The binder, an antibody Fv, covers a helical stretch and neighbouring loops on an anti-sigma factor antagonist from Streptomyces. This surface mixes exposed leucines with polar and charged side chains.

Target sequence: MAAEDAPVPEAAAGPEHGGPYVVRVSGDMDLDHAAELRATLAEALAQAPEGAEIIVDLRNSSFCDSSGLNTLLDARRQALQAGHVLRLAAPSHQLLRLLELTGSSGSFPLDAAVPG

Starting design: VH: QVQLQQSGPELVKPGASVKMSCKASGYTYTLNFIGWVKQRTGQGLEWIGEIVPGQGSTYYNEKFKDKATLTADKSSNTAYMQLSSLTSEDSAVYFCARFRILSEYFDLYWGQGTTVTVSS VL: DIELTQSPASLSASVGETVTITCRASGNINSRLAWYQQKQGKSPQLLVYKASNLADGVPSRFSGSGSGTQYSLKINSLQPEDFGSYYCQHYYPYSPFTFGGGTKLEIK

Predicted starting complex, target first:
């Protein structure tokens, strides 16, 4: 059993901890869906391992209004209080534009694609 | 200071296509929106659309959806606009412009313009 | 898409006069309105953002006002360098940007 304790090279191996916690969001982030979105993000906060980044996968969400944005910002605040960084992955052009024009572009780390 | 450098003037035939460039230089923010604006001689300004070069995503004014195609090359920090099926109505100066908001301050930061002349 | 109706299309005024240019939006833009001055052959230059805030370096004789769908640019005590074209532009997040039709200001 000589190979079990061999170190994994940093260049060939992933991070020293498990990967980020990914939560998938589908559909519009608007007033009609804000409660469902809030519940989804709250569950992700409850399930995420201590210290993990939380990745909100937005591939299947093409619209966000002010209710959706406020729900994301609330989730960001709650994640910070719990010791997590909340990231947005694959945001639509519409969301990127909303973030910029509302002065919220610095509120979230952004990824073009879902990691991993 | 961000500067936008646009490609030189174009003289083109009706029915052809033309592609122009807008290269950003200076320090860039992680979200970088490049828009395009048309101005015919003695006429007003028309917003064509915008692109986020890092993401490749675009958003067009409906009037220009079938006329203009916006692309970008992130590695060279260059945005492109192609105009198709040219007519005399497309003869204009075309500006690229970057927009962002810092502390409520909104502005468009303009390139010098590219003149397109459509002539038979 | 939100349309901006700018008036007047052209305006002649003497040095020292006060003029007002208006811009009406087809829907509420929540004060996300900018004003630009354009000299012939040049790129537009920002005068006002968020309806009433003067851009850096703009003389205090310029002022913007309005909210909702109704906006104005006022120029007190016109100077010779104020001639040119003026445009309003909205940057409301939920619609593509658009410009008003412009106002040509001639000093006479």

All structures and binding changes here are a computational model's predictions, not observations. Binder residues are marked HC (heavy chain, VH) or LC (light chain, VL), and unmarked residues are the target's. Numbering runs sequentially along each chain. Each design is compared with the parent sequence, meaning the best one so far.

Problem: What does HC Phe33→Tyr + HC Ser57→Pro do to the starting design?

Solution: Predicted binding is greatly reduced. In the parent sequence, HC Phe33 in CDR-H1 rests against His93, Leu96, Arg97 and Glu100, while HC Ser57 in CDR-H2 hydrogen-bonds to His93. Proline lacks both a hydroxyl and a backbone NH, which may matter, but the variant cannot be placed reliably.

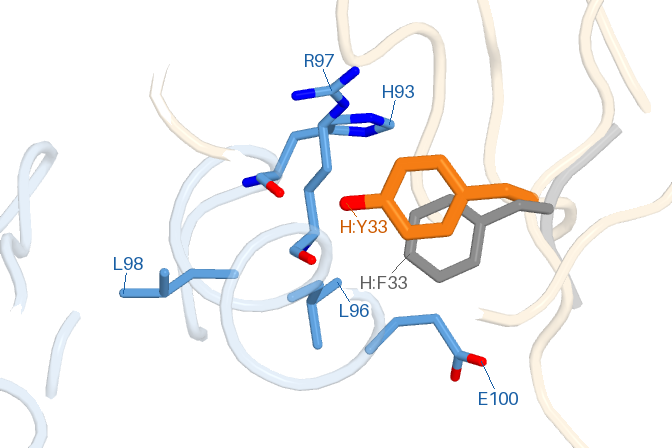
HC Phe33→Tyr is overlaid on the parent pose near His93, Leu96 and Arg97, with the old side chain gray, the new one orange and target residues blue. Each close-up shows one of several predicted models, with close polar atoms joined by dashes; the text follows the consensus of the predictions, so the two can differ.

Problem: How does HC Phe33→Ser + HC Arg100→His + LC Tyr92→Gln fare?

Solution: The modelled interface deteriorates sharply. HC Arg100 only grazes Glu100 in the parent sequence, and LC Tyr92 bonds to Arg97 through its backbone. Losing the HC Phe33 ring probably leaves a gap, though the new arrangement is uncertain.

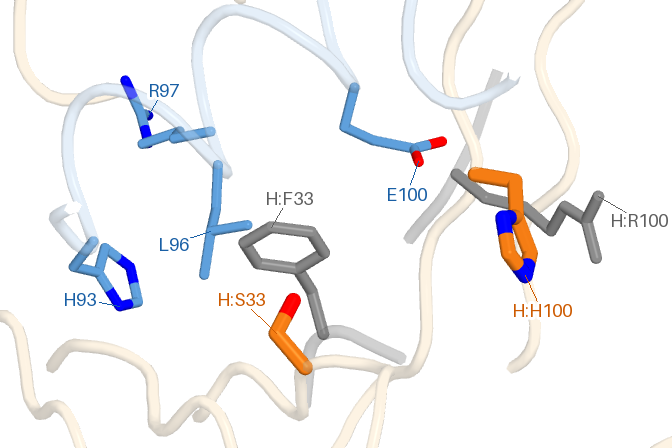
HC Phe33→Ser + HC Arg100→His is overlaid on the parent pose beside His93, Arg97 and Glu100.

Problem: What follows from HC Leu31→Asn + HC Phe33→Leu?

Solution: The predicted effect is negative, and no dependable pose emerges. HC Leu31 normally covers Leu96 and Leu110. Polar asparagine may suit these leucines poorly, and leucine may not reproduce the broad contact of HC Phe33.

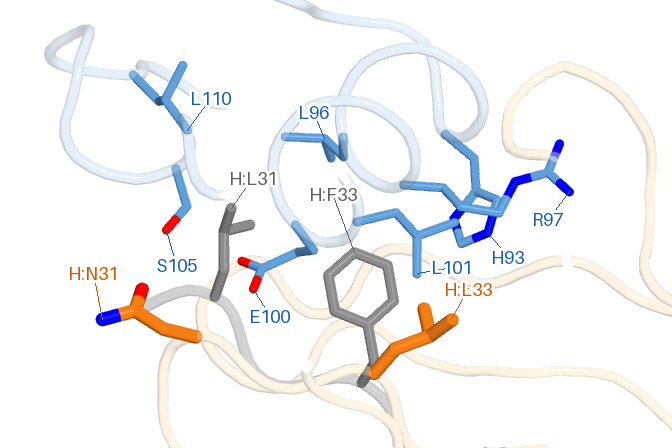
HC Leu31→Asn + HC Phe33→Leu appears with His93, Leu96, Arg97 and Leu110.

Problem: What happens with HC Tyr59→Lys + LC Tyr92→Ala + LC Pro96→Met?

Solution: Predicted binding is reduced. HC Tyr59 lies against His93 and Arg97, and both LC positions, in CDR-L3, also border Arg97. Lysine might repel that arginine, but the variant's contacts are unresolved.

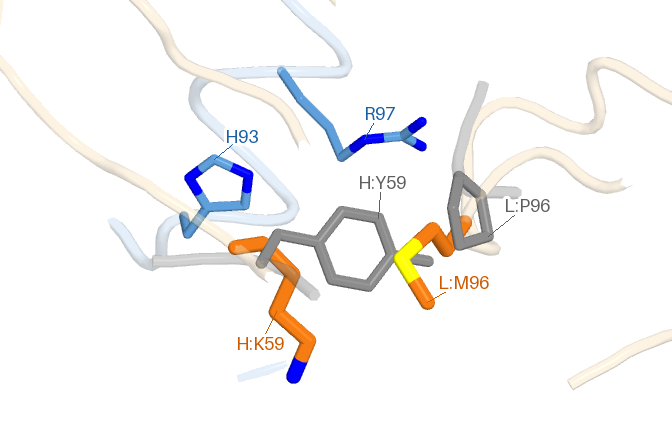
HC Tyr59→Lys + LC Pro96→Met is shown beside His93 and Arg97.

Problem: What is the effect of HC Phe33→Trp + HC Thr58→Ile + HC Tyr59→Arg?

Solution: It is strongly negative in the prediction, which settles on no clear pose. HC Thr58 only brushes His93, so likelier causes are an ill-fitting ring at HC position 33 or, again, positive charge beside Arg97.

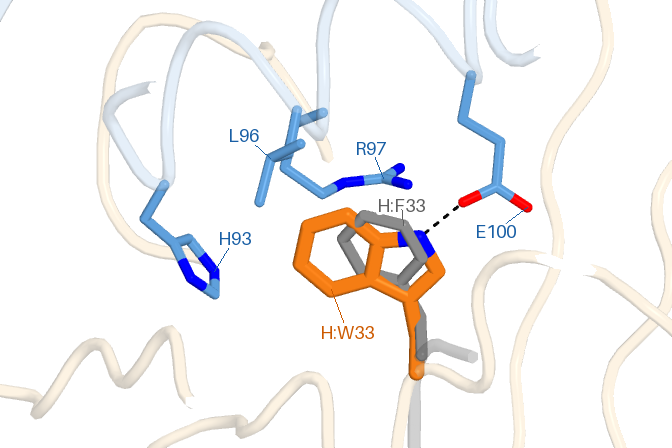
HC Phe33→Trp is drawn with His93, Leu96, Arg97 and Glu100.

Problem: How does the interface respond to HC Ser57→Tyr + LC Tyr94→Glu?

Solution: The modelled interface deteriorates badly. LC Tyr94 ordinarily touches Asp65 and Leu98 and hydrogen-bonds to the Ser66 backbone. Glutamate could repel Asp65, and tyrosine could crowd His93, though no trustworthy pose confirms either idea.

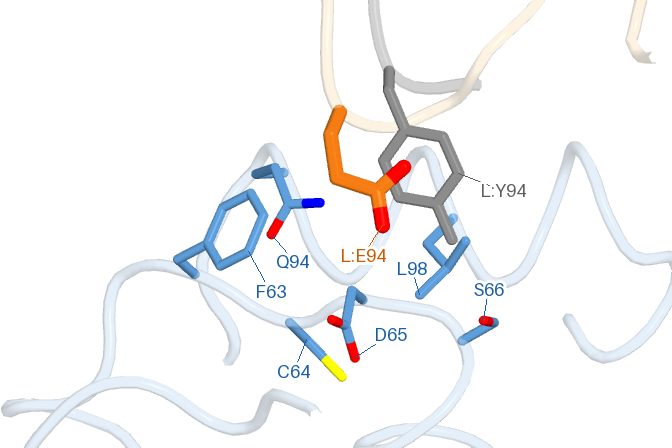
LC Tyr94→Glu is shown near Asp65, Ser66 and Leu98.

Problem: What comes of LC Arg32→Phe + LC Pro93→Val + LC Phe97→Trp?

Solution: Predicted binding is much reduced, and the binder's position becomes uncertain. In the parent sequence, LC Arg32 scarcely reaches Leu101. LC Pro93 bonds to Arg97 through its backbone and meets Leu98 and Leu101, while LC Phe97 leans on Arg97 and Leu101. Reshaping CDR-L3 may upset this fit.

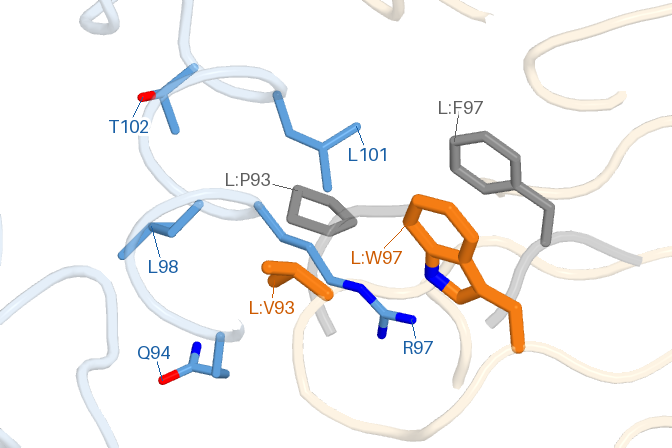
LC Pro93→Val + LC Phe97→Trp appears with Arg97, Leu98 and Leu101.

Problem: What does HC Thr30→Pro + HC Gln55→Leu do?

Solution: Predicted binding is improved. HC Pro30 reaches Ser105, where threonine has no stable contact. HC Leu55 keeps glutamine's contacts with Leu96 and Ala112 and adds Leu110 and Asp111, plausibly because a nonpolar side chain suits this leucine-rich patch. Either substitution could contribute, and both enter the parent sequence.

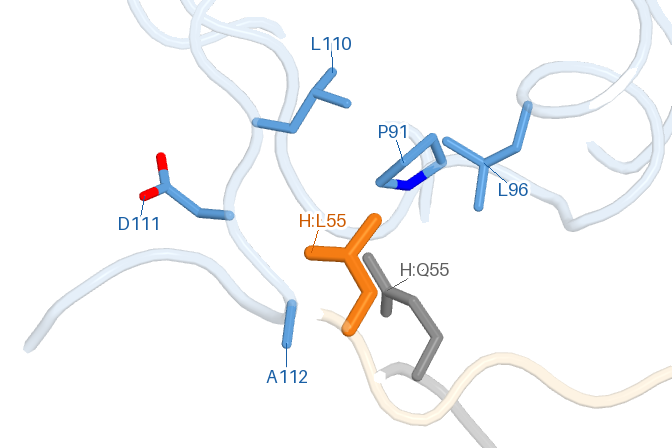
HC Gln55→Leu is drawn with Leu96, Leu110, Asp111 and Ala112.

Problem: How does HC Leu55→Gln + HC Leu102→Ser compare?

Solution: The predicted effect is strongly negative. Glutamine gives up Leu110 and Asp111, while HC position 102 in CDR-H3 stays marginal to the interface. HC Ile101 also loses its backbone hydrogen bond with target Leu101. LC Tyr94 gains contact with Leu98, apparently too little to compensate.

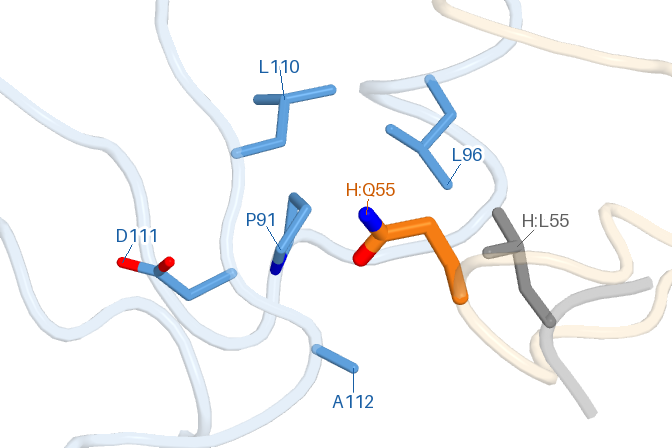
HC Leu55→Gln is shown against Leu96, Leu110, Asp111 and Ala112.

Problem: What results from HC Ser57→Asp + HC Arg100→Glu?

Solution: The modelled interface deteriorates severely, leaving no credible pose. HC Arg100 now forms a salt bridge with target Glu100 in the parent sequence, so reversing its charge probably brings repulsion. Aspartate may also disturb the hydrogen bonding to His93.

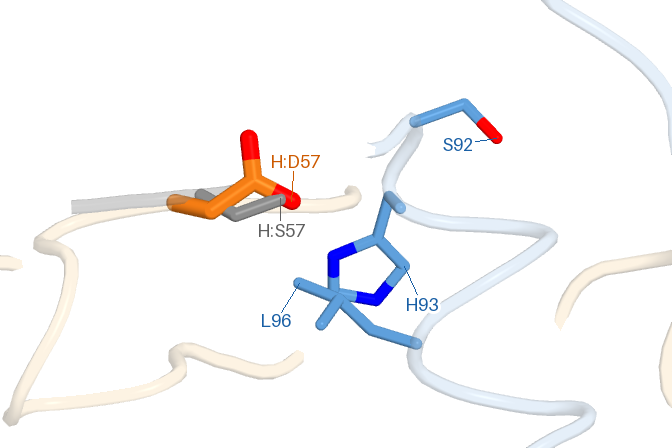
HC Ser57→Asp appears beside Ser92, His93 and Leu96.

Problem: What happens with HC Ile101→Leu + HC Ser103→Glu + LC Asn30→Ile?

Solution: The modelled interface improves, and all three substitutions are kept. HC Leu101 shifts its side-chain contact from target Leu101 to Arg97. Both HC positions retain backbone hydrogen bonds with target Leu101, and LC position 30 has no lasting contact before or after. These small changes do not clearly explain the gain.

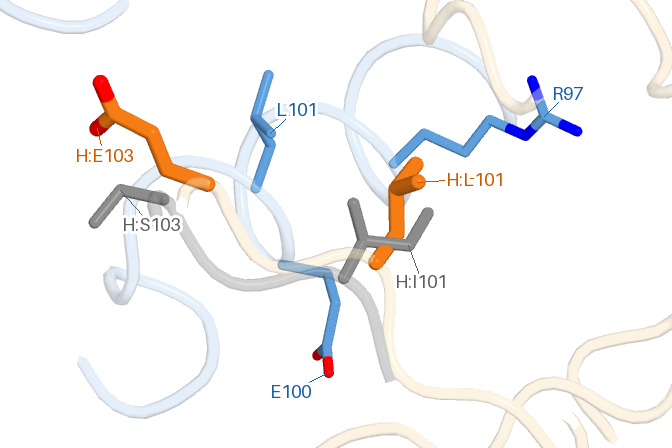
HC Ile101→Leu + HC Ser103→Glu is drawn with target Arg97, Glu100 and Leu101.

Problem: How does HC Glu50→Tyr + HC Thr58→His fare?

Solution: Predicted binding is greatly reduced. HC Glu50 in CDR-H2 hydrogen-bonds to His93 and forms a salt bridge with Arg97, whereas HC Thr58 is peripheral. The variant's placement is unclear, but losing the charge partner of Arg97 is a likely cause.

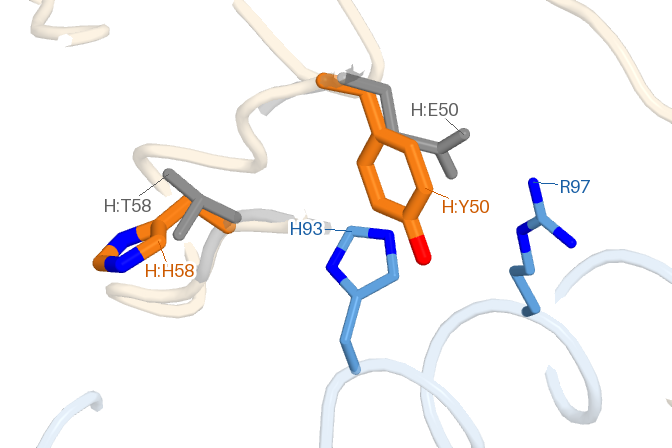
HC Glu50→Tyr + HC Thr58→His is overlaid on the parent pose near His93 and Arg97.

Problem: What follows from LC Arg32→Phe + LC Tyr91→Val?

Solution: The predicted effect is positive, and both substitutions are carried forward. LC Phe32 in CDR-L1 settles against target Leu101, a natural partner for a nonpolar ring. LC position 91 makes no consistent contact either way. The gain comes despite lost packing of HC Ser57 on His93, HC Leu101 on Arg97 and LC Tyr94 on Phe63. The earlier setback with LC Phe32 may therefore reflect its accompanying substitutions.

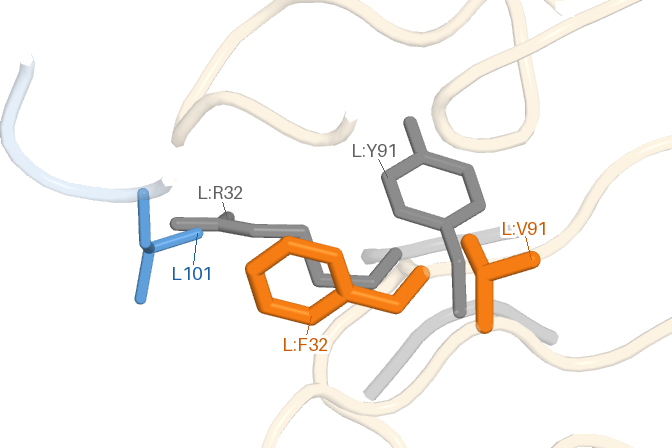
LC Arg32→Phe + LC Tyr91→Val is shown with target Leu101.

Problem: What is the effect of HC Val52→Ile + HC Ser57→Thr?

Solution: Predicted binding is sharply reduced. HC Ile52 adds His93 to its Leu96 contact, HC Thr57 keeps the His93 hydrogen bonds while pressing on both residues, and LC Tyr94 regains Phe63. The contacts do not explain the loss, although the extra methyl groups may crowd this spot.

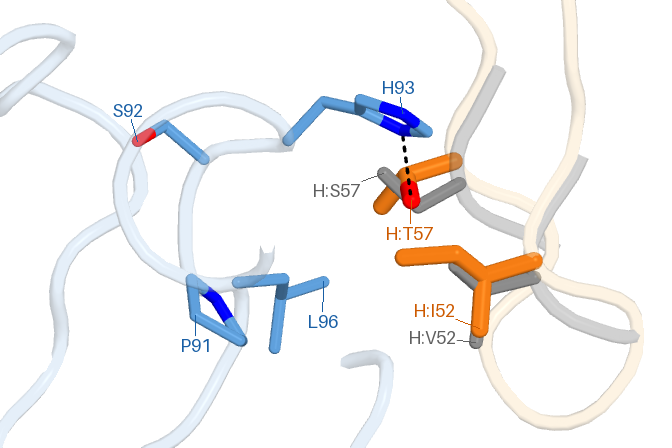
HC Val52→Ile + HC Ser57→Thr appears beside His93 and Leu96.

Problem: What does HC Leu55→Gln + HC Leu102→Ser + LC Phe32→Arg do?

Solution: The modelled interface deteriorates greatly, with no reliable pose. HC Leu102 is only a fringe contact, but HC Leu55 covers the Leu96 and Leu110 patch and LC Phe32 covers target Leu101. Polar replacements probably weaken both nonpolar contacts.

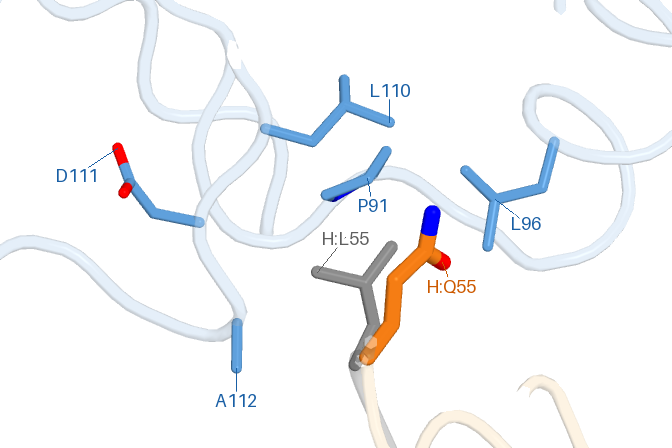
HC Leu55→Gln is overlaid on the parent pose with Leu96, Leu110, Asp111 and Ala112.

The best design overall carries HC Thr30→Pro + HC Gln55→Leu + HC Ile101→Leu + HC Ser103→Glu + LC Asn30→Ile + LC Arg32→Phe + LC Tyr91→Val. Its predicted binding is greatly improved over the start, and its interface is modelled with confidence.

Final design: VH: QVQLQQSGPELVKPGASVKMSCKASGYTYPLNFIGWVKQRTGQGLEWIGEIVPGLGSTYYNEKFKDKATLTADKSSNTAYMQLSSLTSEDSAVYFCARFRLLEEYFDLYWGQGTTVTVSS VL: DIELTQSPASLSASVGETVTITCRASGNIISFLAWYQQKQGKSPQLLVYKASNLADGVPSRFSGSGSGTQYSLKINSLQPEDFGSYYCQHVYPYSPFTFGGGTKLEIK

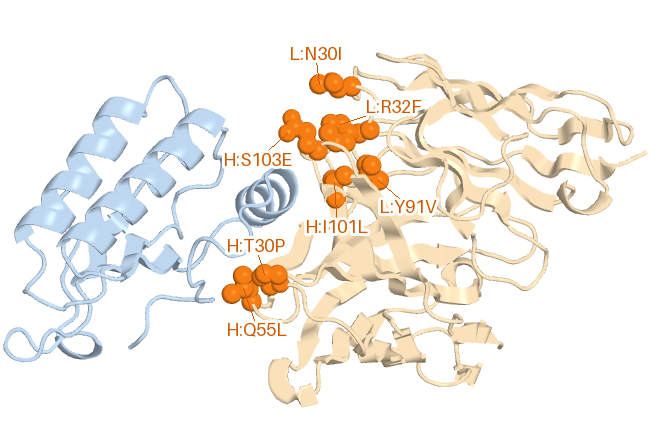
The whole final complex shows the target in pale blue, the binder in pale orange and side chains that differ from the start as orange spheres.

Because substitutions always come in groups, lessons about single positions remain inferences. The predictions favor a preserved core around His93 and Arg97: an acidic side chain at HC Glu50, aromatic rings at HC Phe33, HC Tyr59 and LC Phe97, a small hydrogen-bonding side chain at HC Ser57, and backbone bonds from LC Pro93 and LC Ser95. They also favor positive HC Arg100 opposite target Glu100, and CDR-H3 backbone bonds to target Leu101.

Around that core, they favor nonpolar cover: HC Leu31, HC Val52 and HC Leu55 over Leu96, with HC Leu55 extending to Leu110, HC Pro30 at Ser105, and LC Phe32 on target Leu101. They disfavor designs that replace HC Phe33, add bulk beside His93, bring like charges together or put polar side chains against the target's exposed leucines.